# Fitting a nanobody to PanD regulatory factor

The surface this nanobody covered on the bacterial PanD regulatory factor ran from a loop and short helical stretch onto the exposed face of a β-sheet. It mixed nonpolar side chains with polar and charged ones. All structures and changes in binding described here came from computation, and none was checked by measurement.

Target sequence: MDITIVQAKPVDAEDILLLQQMAYQSEALLYQDDSIPALQQTLESLRAQFTNTLLLKASLAEGRIVGSVRGHVVGNTCHVGRLIVHPNFQRRGIGSDLLNALERQFPDITRFELFTGHKSAGNLRLYRRHGYQEYRREPIHAGLTMIYLEKHQTRT

Starting nanobody: QVQLVESGGGLVQAGGSLRLSCAASGFTVRTWILYWYRQAPGKEREWVAAILPGTDRTRYADSVKGRFTISRDNAKNTVYLQMNSLKPEDTAVYYCNVADPDSPLGDIYYWGQGTQVTVSA

Predicted starting complex, target first:
Amino acid sequence: MDITIVQAKPVDAEDILLLQQMAYQSEALLYQDDSIPALQQTLESLRAQFTNTLLLKASLAEGRIVGSVRGHVVGNTCHVGRLIVHPNFQRRGIGSDLLNALERQFPDITRFELFTGHKSAGNLRLYRRHGYQEYRREPIHAGLTMIYLEKHQTRT
Amino acid sequence: QVQLVESGGGLVQAGGSLRLSCAASGFTVRTWILYWYRQAPGKEREWVAAILPGTDRTRYADSVKGRFTISRDNAKNTVYLQMNSLKPEDTAVYYCNVADPDSPLGDIYYWGQGTQVTVSA
Repeated sequence: MDITIVQAKPVDAEDILLLQQMAYQSEALLYQDDSIPALQQTLESLRAQFTNTLLLKASLAEGRIVGSVRGHVVGNTCHVGRLIVHPNFQRRGIGSDLLNALERQFPDITRFELFTGHKSAGNLRLYRRHGYQEYRREPIHAGLTMIYLEKHQTRT
Repeated sequence: QVQLVESGGGLVQAGGSLRLSCAASGFTVRTWILYWYRQAPGKEREWVAAILPGTDRTRYADSVKGRFTISRDNAKNTVYLQMNSLKPEDTAVYYCNVADPDSPLGDIYYWGQGTQVTVSA
């Protein structure tokens, strides 16, 4: 199975949003919370994000998008978000490949930051394998604590 | 800068009513997800209610369903929690909480300072 990771373009927005909605259904069930922000984003909002956010897509040979990730720079920090892989394509290293590809796009950034829910064990293992370390927790409700992780790097 | 200021808490007898307000600045309440949470003494914070952007889609915890109503006033940029048929078990600090579903920074939640509600038997 050949996966190609490249920068996404605004024309990809609808396919990425559909993937996002599908990928976050399992998170909504896991936390018993269908009000999570990831399920509320509009297509128009996603299209607008391309102006100030780097989006990557992971595509099959026939062009179907099966993964995506975003990076948004504020100061010396790249905020990594919406790392998603189609449920049928998980556990094949696509998430790791997307995260690596995103980080390589920002060689001058000194800090990467991301977060995930405390019950998202697969995400936590992935981020820790990539050198991310927890620096903060934020209780949202009894079923959800957000775990914030960061990774520092030397420029160039 | 996002800021949230809760008000309207106080002491009330069981069976009574209160309306909590959350005055918002730095964003518009019409387009964000708006939540109420509460934390009783010695307990973990629990979700109470949510109102989603765009439509009248509301969500409630089972413990308050039918008694509490979340709403917003877009002109005043304010979120409300109408609490009816109050019980001593509703005694808690109530927090307003919001998230921008369209944030390029991901799921960033903003919290108010909380307002105390005490329901006497």

Numbering is sequential along each chain and follows no antibody scheme. Each step added mutations to the incumbent, the best design up to that point, and was compared with it.

## CDR3 and the sheet face

Step 1 combined P104F and I108L in CDR3, and computed binding went up sharply. Pro104 had touched only the target's His72, whereas Phe104 packed against target Thr53, Arg70, His72, His79, Val80 and Gly81. Ile108 had made no lasting contact, but Leu108 reached target Pro37, Phe115 and Met146, and its backbone hydrogen-bonded to Tyr148. The binder's Asp107 also switched its salt bridge from target Arg82 to Arg136. Burying more nonpolar surface probably helped, though the credit could not be divided. This design became the incumbent.

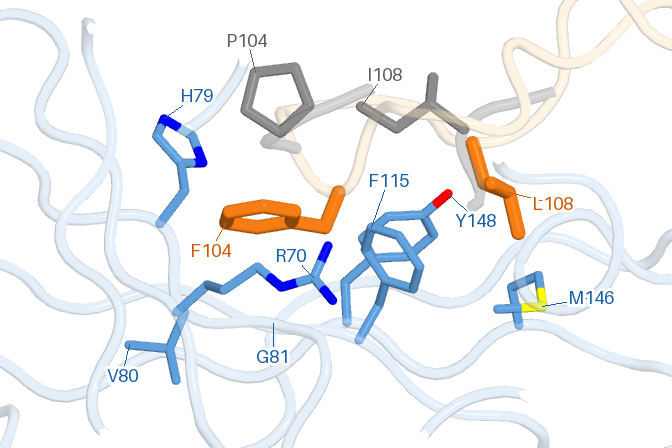
P104F and I108L with the old binder laid onto the new pose, showing old side chains in gray, new ones in orange and target residues, including His79 and Phe115, in blue. Each close-up shows one of several predicted models, with close polar atoms joined by dashes; the text follows the consensus of the predictions, so the two can differ.

Step 2, L52S in CDR2 with P101N in CDR3, scored far below the incumbent. Leu52 had rested on the target's Ser35 and Gln40, and Pro101 on its Pro37 and Gln40. The variant could not be docked with confidence. Losing two nonpolar supports around one glutamine, along with proline's rigidity, was a plausible cause.

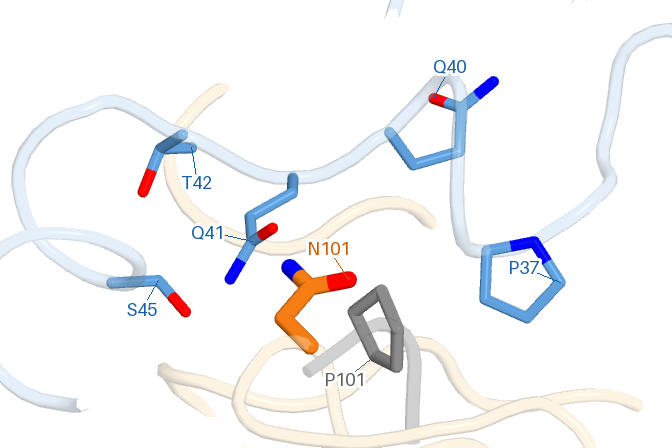
P101N near target Pro37, Gln40 and Gln41.

Step 3 tried F104E and L108G, and was predicted to bind much worse, with no reliable pose. Glutamate put a charge where the ring had lain across the sheet, and glycine removed the side chain that had covered target Phe115 and Met146. Either could have undone the packing gained in step 1.

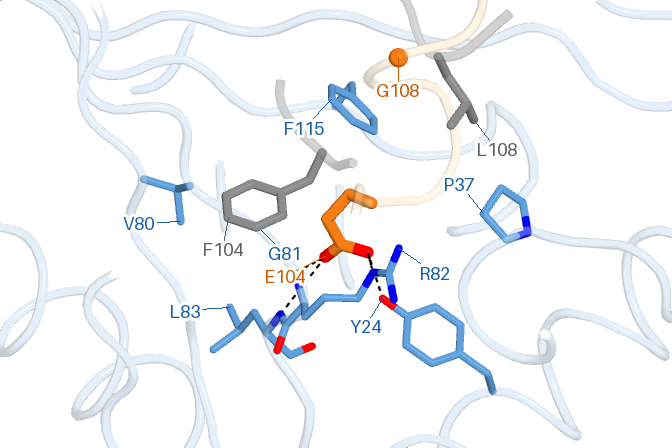
F104E and L108G with target Pro37, Val80, Gly81 and Phe115.

With D100R, P101I and L105W in step 4, computed binding fell steeply. Arg100 only grazed the target's Pro37, as aspartate had, and Trp105 met the same target histidines, His72 and His79, as leucine. Ile101 kept target Gln40 but traded Pro37 for Gln41. Hydrogen bonds from the binder's Asp102 to target Ser45 and from Leu108 to target Tyr148 disappeared, suggesting that the bulkier residues disturbed the loop's fit.

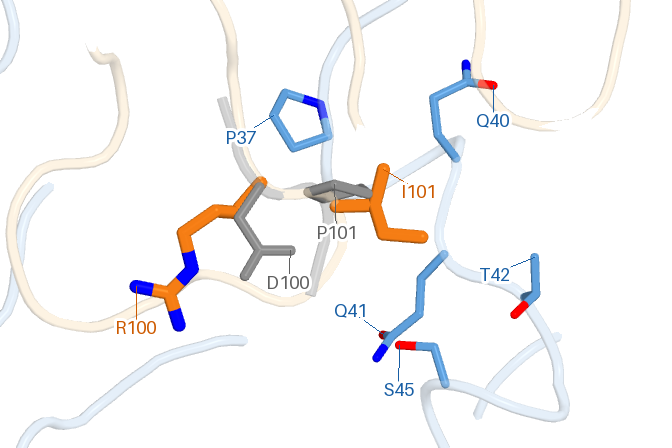
P101I and D100R beside target Pro37, Gln40 and Gln41.

Step 5 paired P53Y with F104Q and scored well below the incumbent. The binder's Pro53 had sat against target Gln40, and no dependable complex emerged to show where tyrosine would go. Glutamine, though uncharged, probably could not replace the broad, flat face of Phe104.

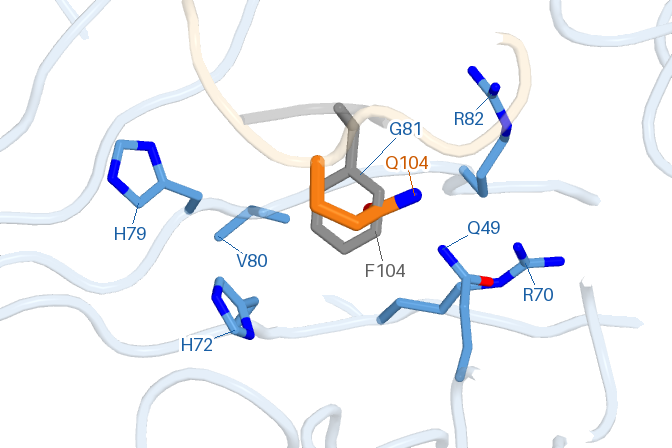
F104Q among target Arg70, His72, His79 and Val80.

In step 6, L105F and Y109W gave a design predicted to bind far worse. Phe105 kept leucine's two histidine partners. Trp109 stayed on the target's Ile140 but exchanged Met146 for Pro37. The binder's Phe104 and Ser103 gained contact with target Arg82, while Phe104 lost target His79 and Leu108 lost Pro37. The larger rings seemed to shift their neighbours without improving the fit.

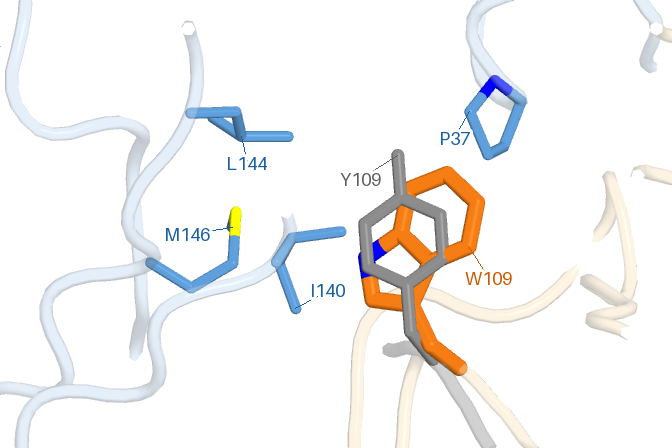
Y109W with target Pro37, Ile140 and Met146.

## The helical stretch and the sheet's polar residues

Step 7 introduced L52Q, D102M and G106F, and computed binding dropped a long way. The side chain of Asp102 had hydrogen-bonded to the target's Ser45, a role methionine suits poorly. Glutamine made the Leu52 contact polar, and phenylalanine added bulk where Gly106 had skimmed the sheet. With the pose uncertain, none could be singled out.

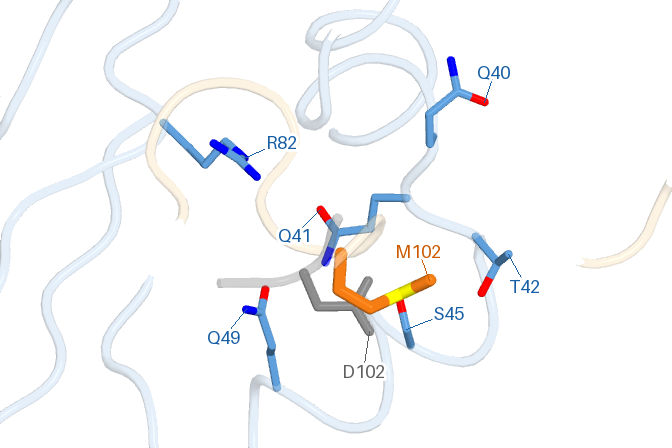
D102M laid onto the earlier design's pose, near target Ser45, Gln49 and Arg82.

R59H and D107Y, in step 8, scored far below the incumbent. In CDR2, Arg59's salt bridge to target Asp34 became a hydrogen bond from histidine. Tyr107 gave up the salt bridge to target Arg136 and packed on Pro37 and Phe115, while the binder's Leu108 lost both of those and Met146. Tyrosine apparently displaced its neighbour, and escaping the nearby negative charge of target Glu138 did not make up for the losses.

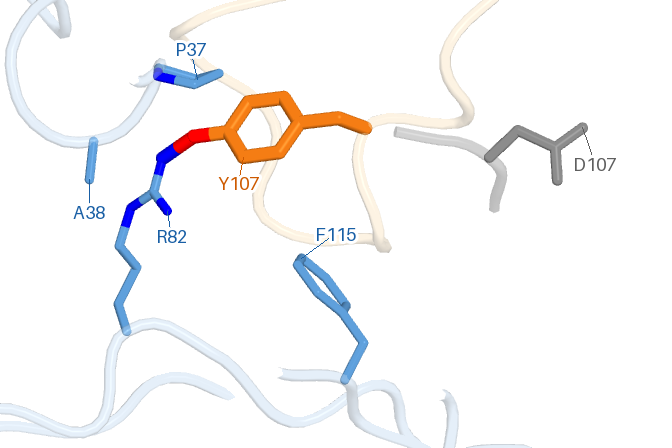
D107Y with the old binder laid onto the new pose, beside target Pro37 and Phe115.

Step 9 made I33V in CDR1 and G106P in CDR3, and computed binding went up. Val33 kept isoleucine's contacts with target Pro37 and Gln40. Where glycine had only brushed the sheet, Pro106 packed on target His79, Glu113 and Tyr148. The binder's Ser103 gained a backbone hydrogen bond to target Arg82, and Ala99 took up contact with target Pro37 as Pro101 and Leu108 left it. Proline may have both filled a gap and stiffened the loop, although it was not tested alone. Both mutations entered the new incumbent.

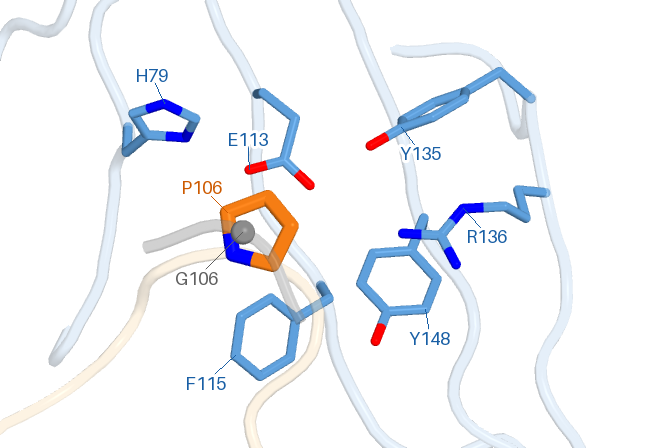
G106P against target His79, Glu113 and Tyr148.

## The acidic loop and the CDR3 tip

Step 10 brought in Y35K, R59Y and Y109L, and was predicted to bind much worse. The binder's Tyr35 had hydrogen-bonded to the backbone of target Ser35. Lysine still bonded to that serine and added a salt bridge to target Asp33. However, Tyr59 merely packed on target Asp34 without pairing with its charge, and both Leu109 and the binder's Val33 lost target Pro37. The new ion pair evidently did not cover these costs.

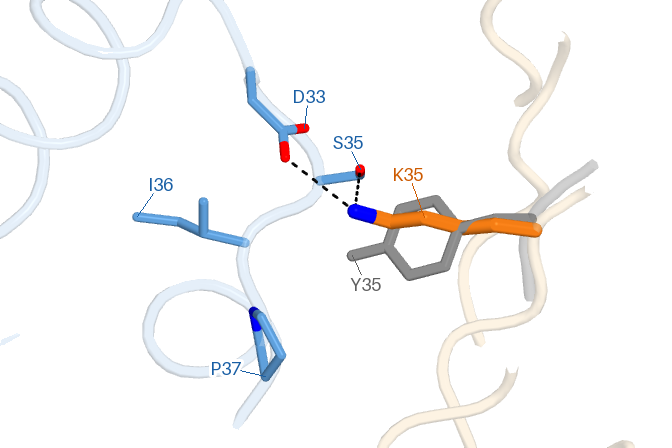
Y35K near target Asp33 and Ser35.

Step 11, R57F with S103K, also scored far lower. Arg57 had only just reached the target's Gln40, and Phe57 found no steady partner. Lys103 lost serine's backbone hydrogen bond to target Arg82. A positive charge near that arginine may have been unfavourable, but so few contact changes hardly explained the size of the drop.

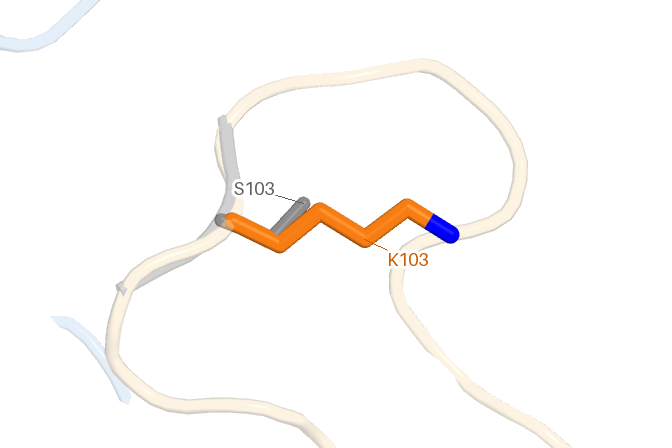
S103K, with no target residue close enough to be drawn.

R59N and F104Y made up step 12, where computed binding went down heavily and no trustworthy pose remained. Asparagine was too short and lacked the charge to reproduce Arg59's salt bridge with target Asp34. Tyrosine added only a hydroxyl to the Phe104 ring, which might have crowded a snug site, but the accompanying mutation left that unproven.

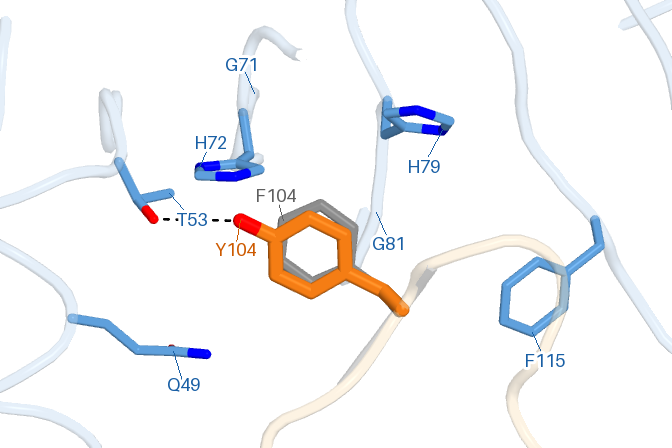
F104Y among target Thr53, Gly71, His72 and His79.

Step 13 restored two starting residues through F104P and P106G, and scored far below the incumbent. Position 104 shrank back to touching target His72 alone. Gly106 gave up target His79, Glu113 and Tyr148, and the binder's Ser103 lost its bond to target Arg82. A few contacts returned elsewhere, but the result supported the joint value of Phe104 and Pro106.

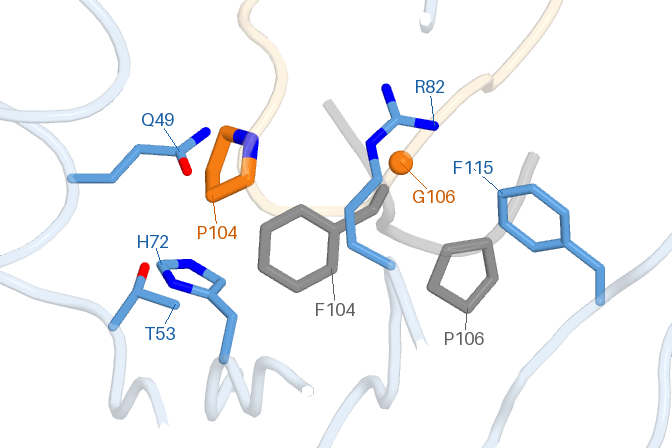
F104P and P106G with the old binder laid onto the new pose, near target His72, Arg82 and Phe115.

## CDR2 and the rim

In step 14, the design carrying R57S and D100V was predicted to bind far worse and could not be placed reliably. Arg57 and Asp100 had made only glancing contact with target Gln40 and Pro37, respectively, so lost contacts did not account for this. An effect on the shape of the binder's own loops was possible.

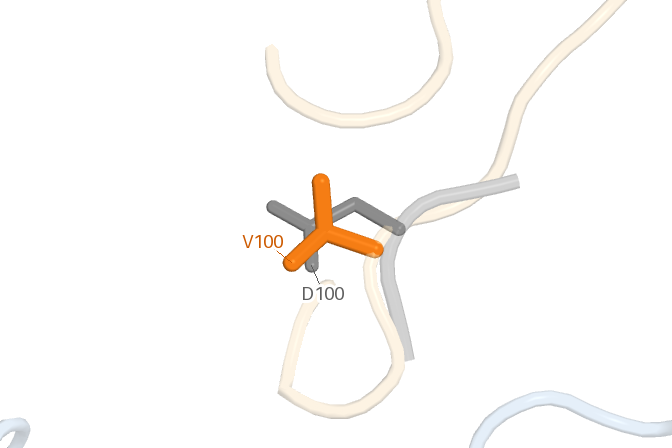
D100V, with no target residue near enough to be shown.

Step 15 combined L52F and Y109G, and computed binding declined steeply, again without a credible pose. Glycine removed the ring that had spanned the target's Pro37 and Ile140. Phenylalanine kept position 52 nonpolar, but may have fitted target Ser35 and Gln40 less well than leucine.

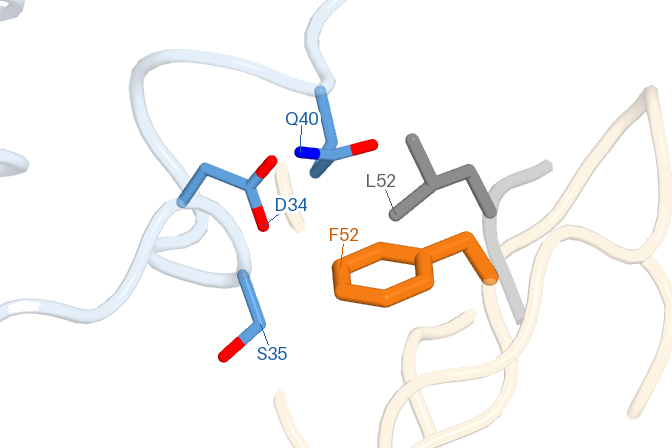
L52F beside target Asp34, Ser35 and Gln40.

Step 16, with L34N, G54Y and D100N, scored above the incumbent and replaced it. Gly54 had had no stable partner, whereas Tyr54 packed on the target's Thr42. Position 34 stayed clear of the target, and Asn100 skimmed target Pro37 as aspartate had. The binder's Pro101 regained that proline, while Asp102 lost a hydrogen bond to target Gln41. The tyrosine offered the most visible explanation, though either asparagine could have contributed indirectly.

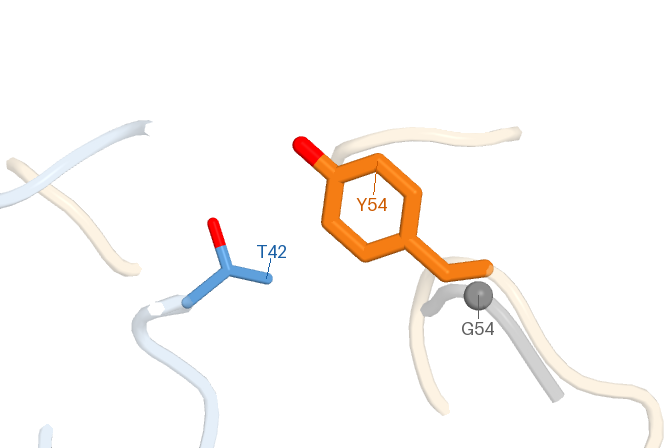
G54Y next to target Thr42.

## The whole interface

The best design came from step 16 and carried P104F, I108L, I33V, G106P, L34N, G54Y and D100N. It was predicted to bind far better than the start, with a confidently modelled interface.

Final nanobody: QVQLVESGGGLVQAGGSLRLSCAASGFTVRTWVNYWYRQAPGKEREWVAAILPYTDRTRYADSVKGRFTISRDNAKNTVYLQMNSLKPEDTAVYYCNVANPDSFLPDLYYWGQGTQVTVSA

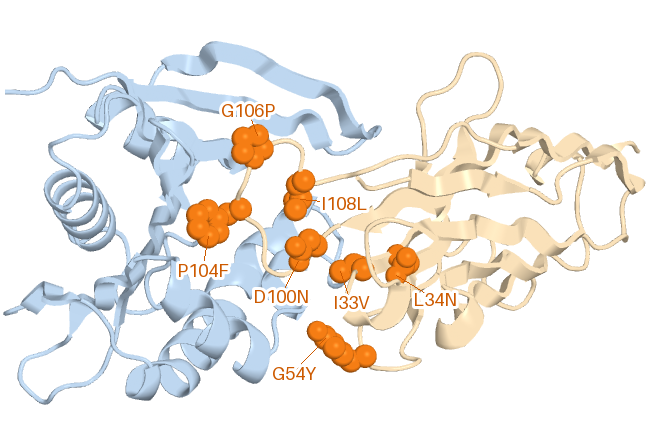
The final complex, with the target in pale blue, the binder in pale orange and side chains that differ from the start as orange spheres.

The predictions favoured a CDR3 that lay closely on the target's sheet. That meant phenylalanine at 104 over the patch around target His72 and His79, leucine at 105 beside it, a compact proline at 106 against target Glu113 and Tyr148, and leucine at 108 on target Phe115. Around the target's Pro37 and Gln40, they favoured modest nonpolar side chains, namely Val33, Leu52, Pro53 and Pro101. Larger rings suited the edges, with Tyr54 on target Thr42, and Tyr109 and framework Trp111 on target Ile140.

The favoured polar anchors were the binder's Arg59 with target Asp34, Asp107 with target Arg136, Asp102 with target Ser45, Tyr35 with the backbone of target Ser35, and the Ser103 backbone with target Arg82.

Designs scored worse when they replaced Phe104, Leu52, Arg59 or Tyr109, put an aromatic ring at 105, 106 or 107, or altered the seemingly peripheral Arg57. Because the mutations always came in groups, these are changes the predictions advise against, with no single one shown to be responsible.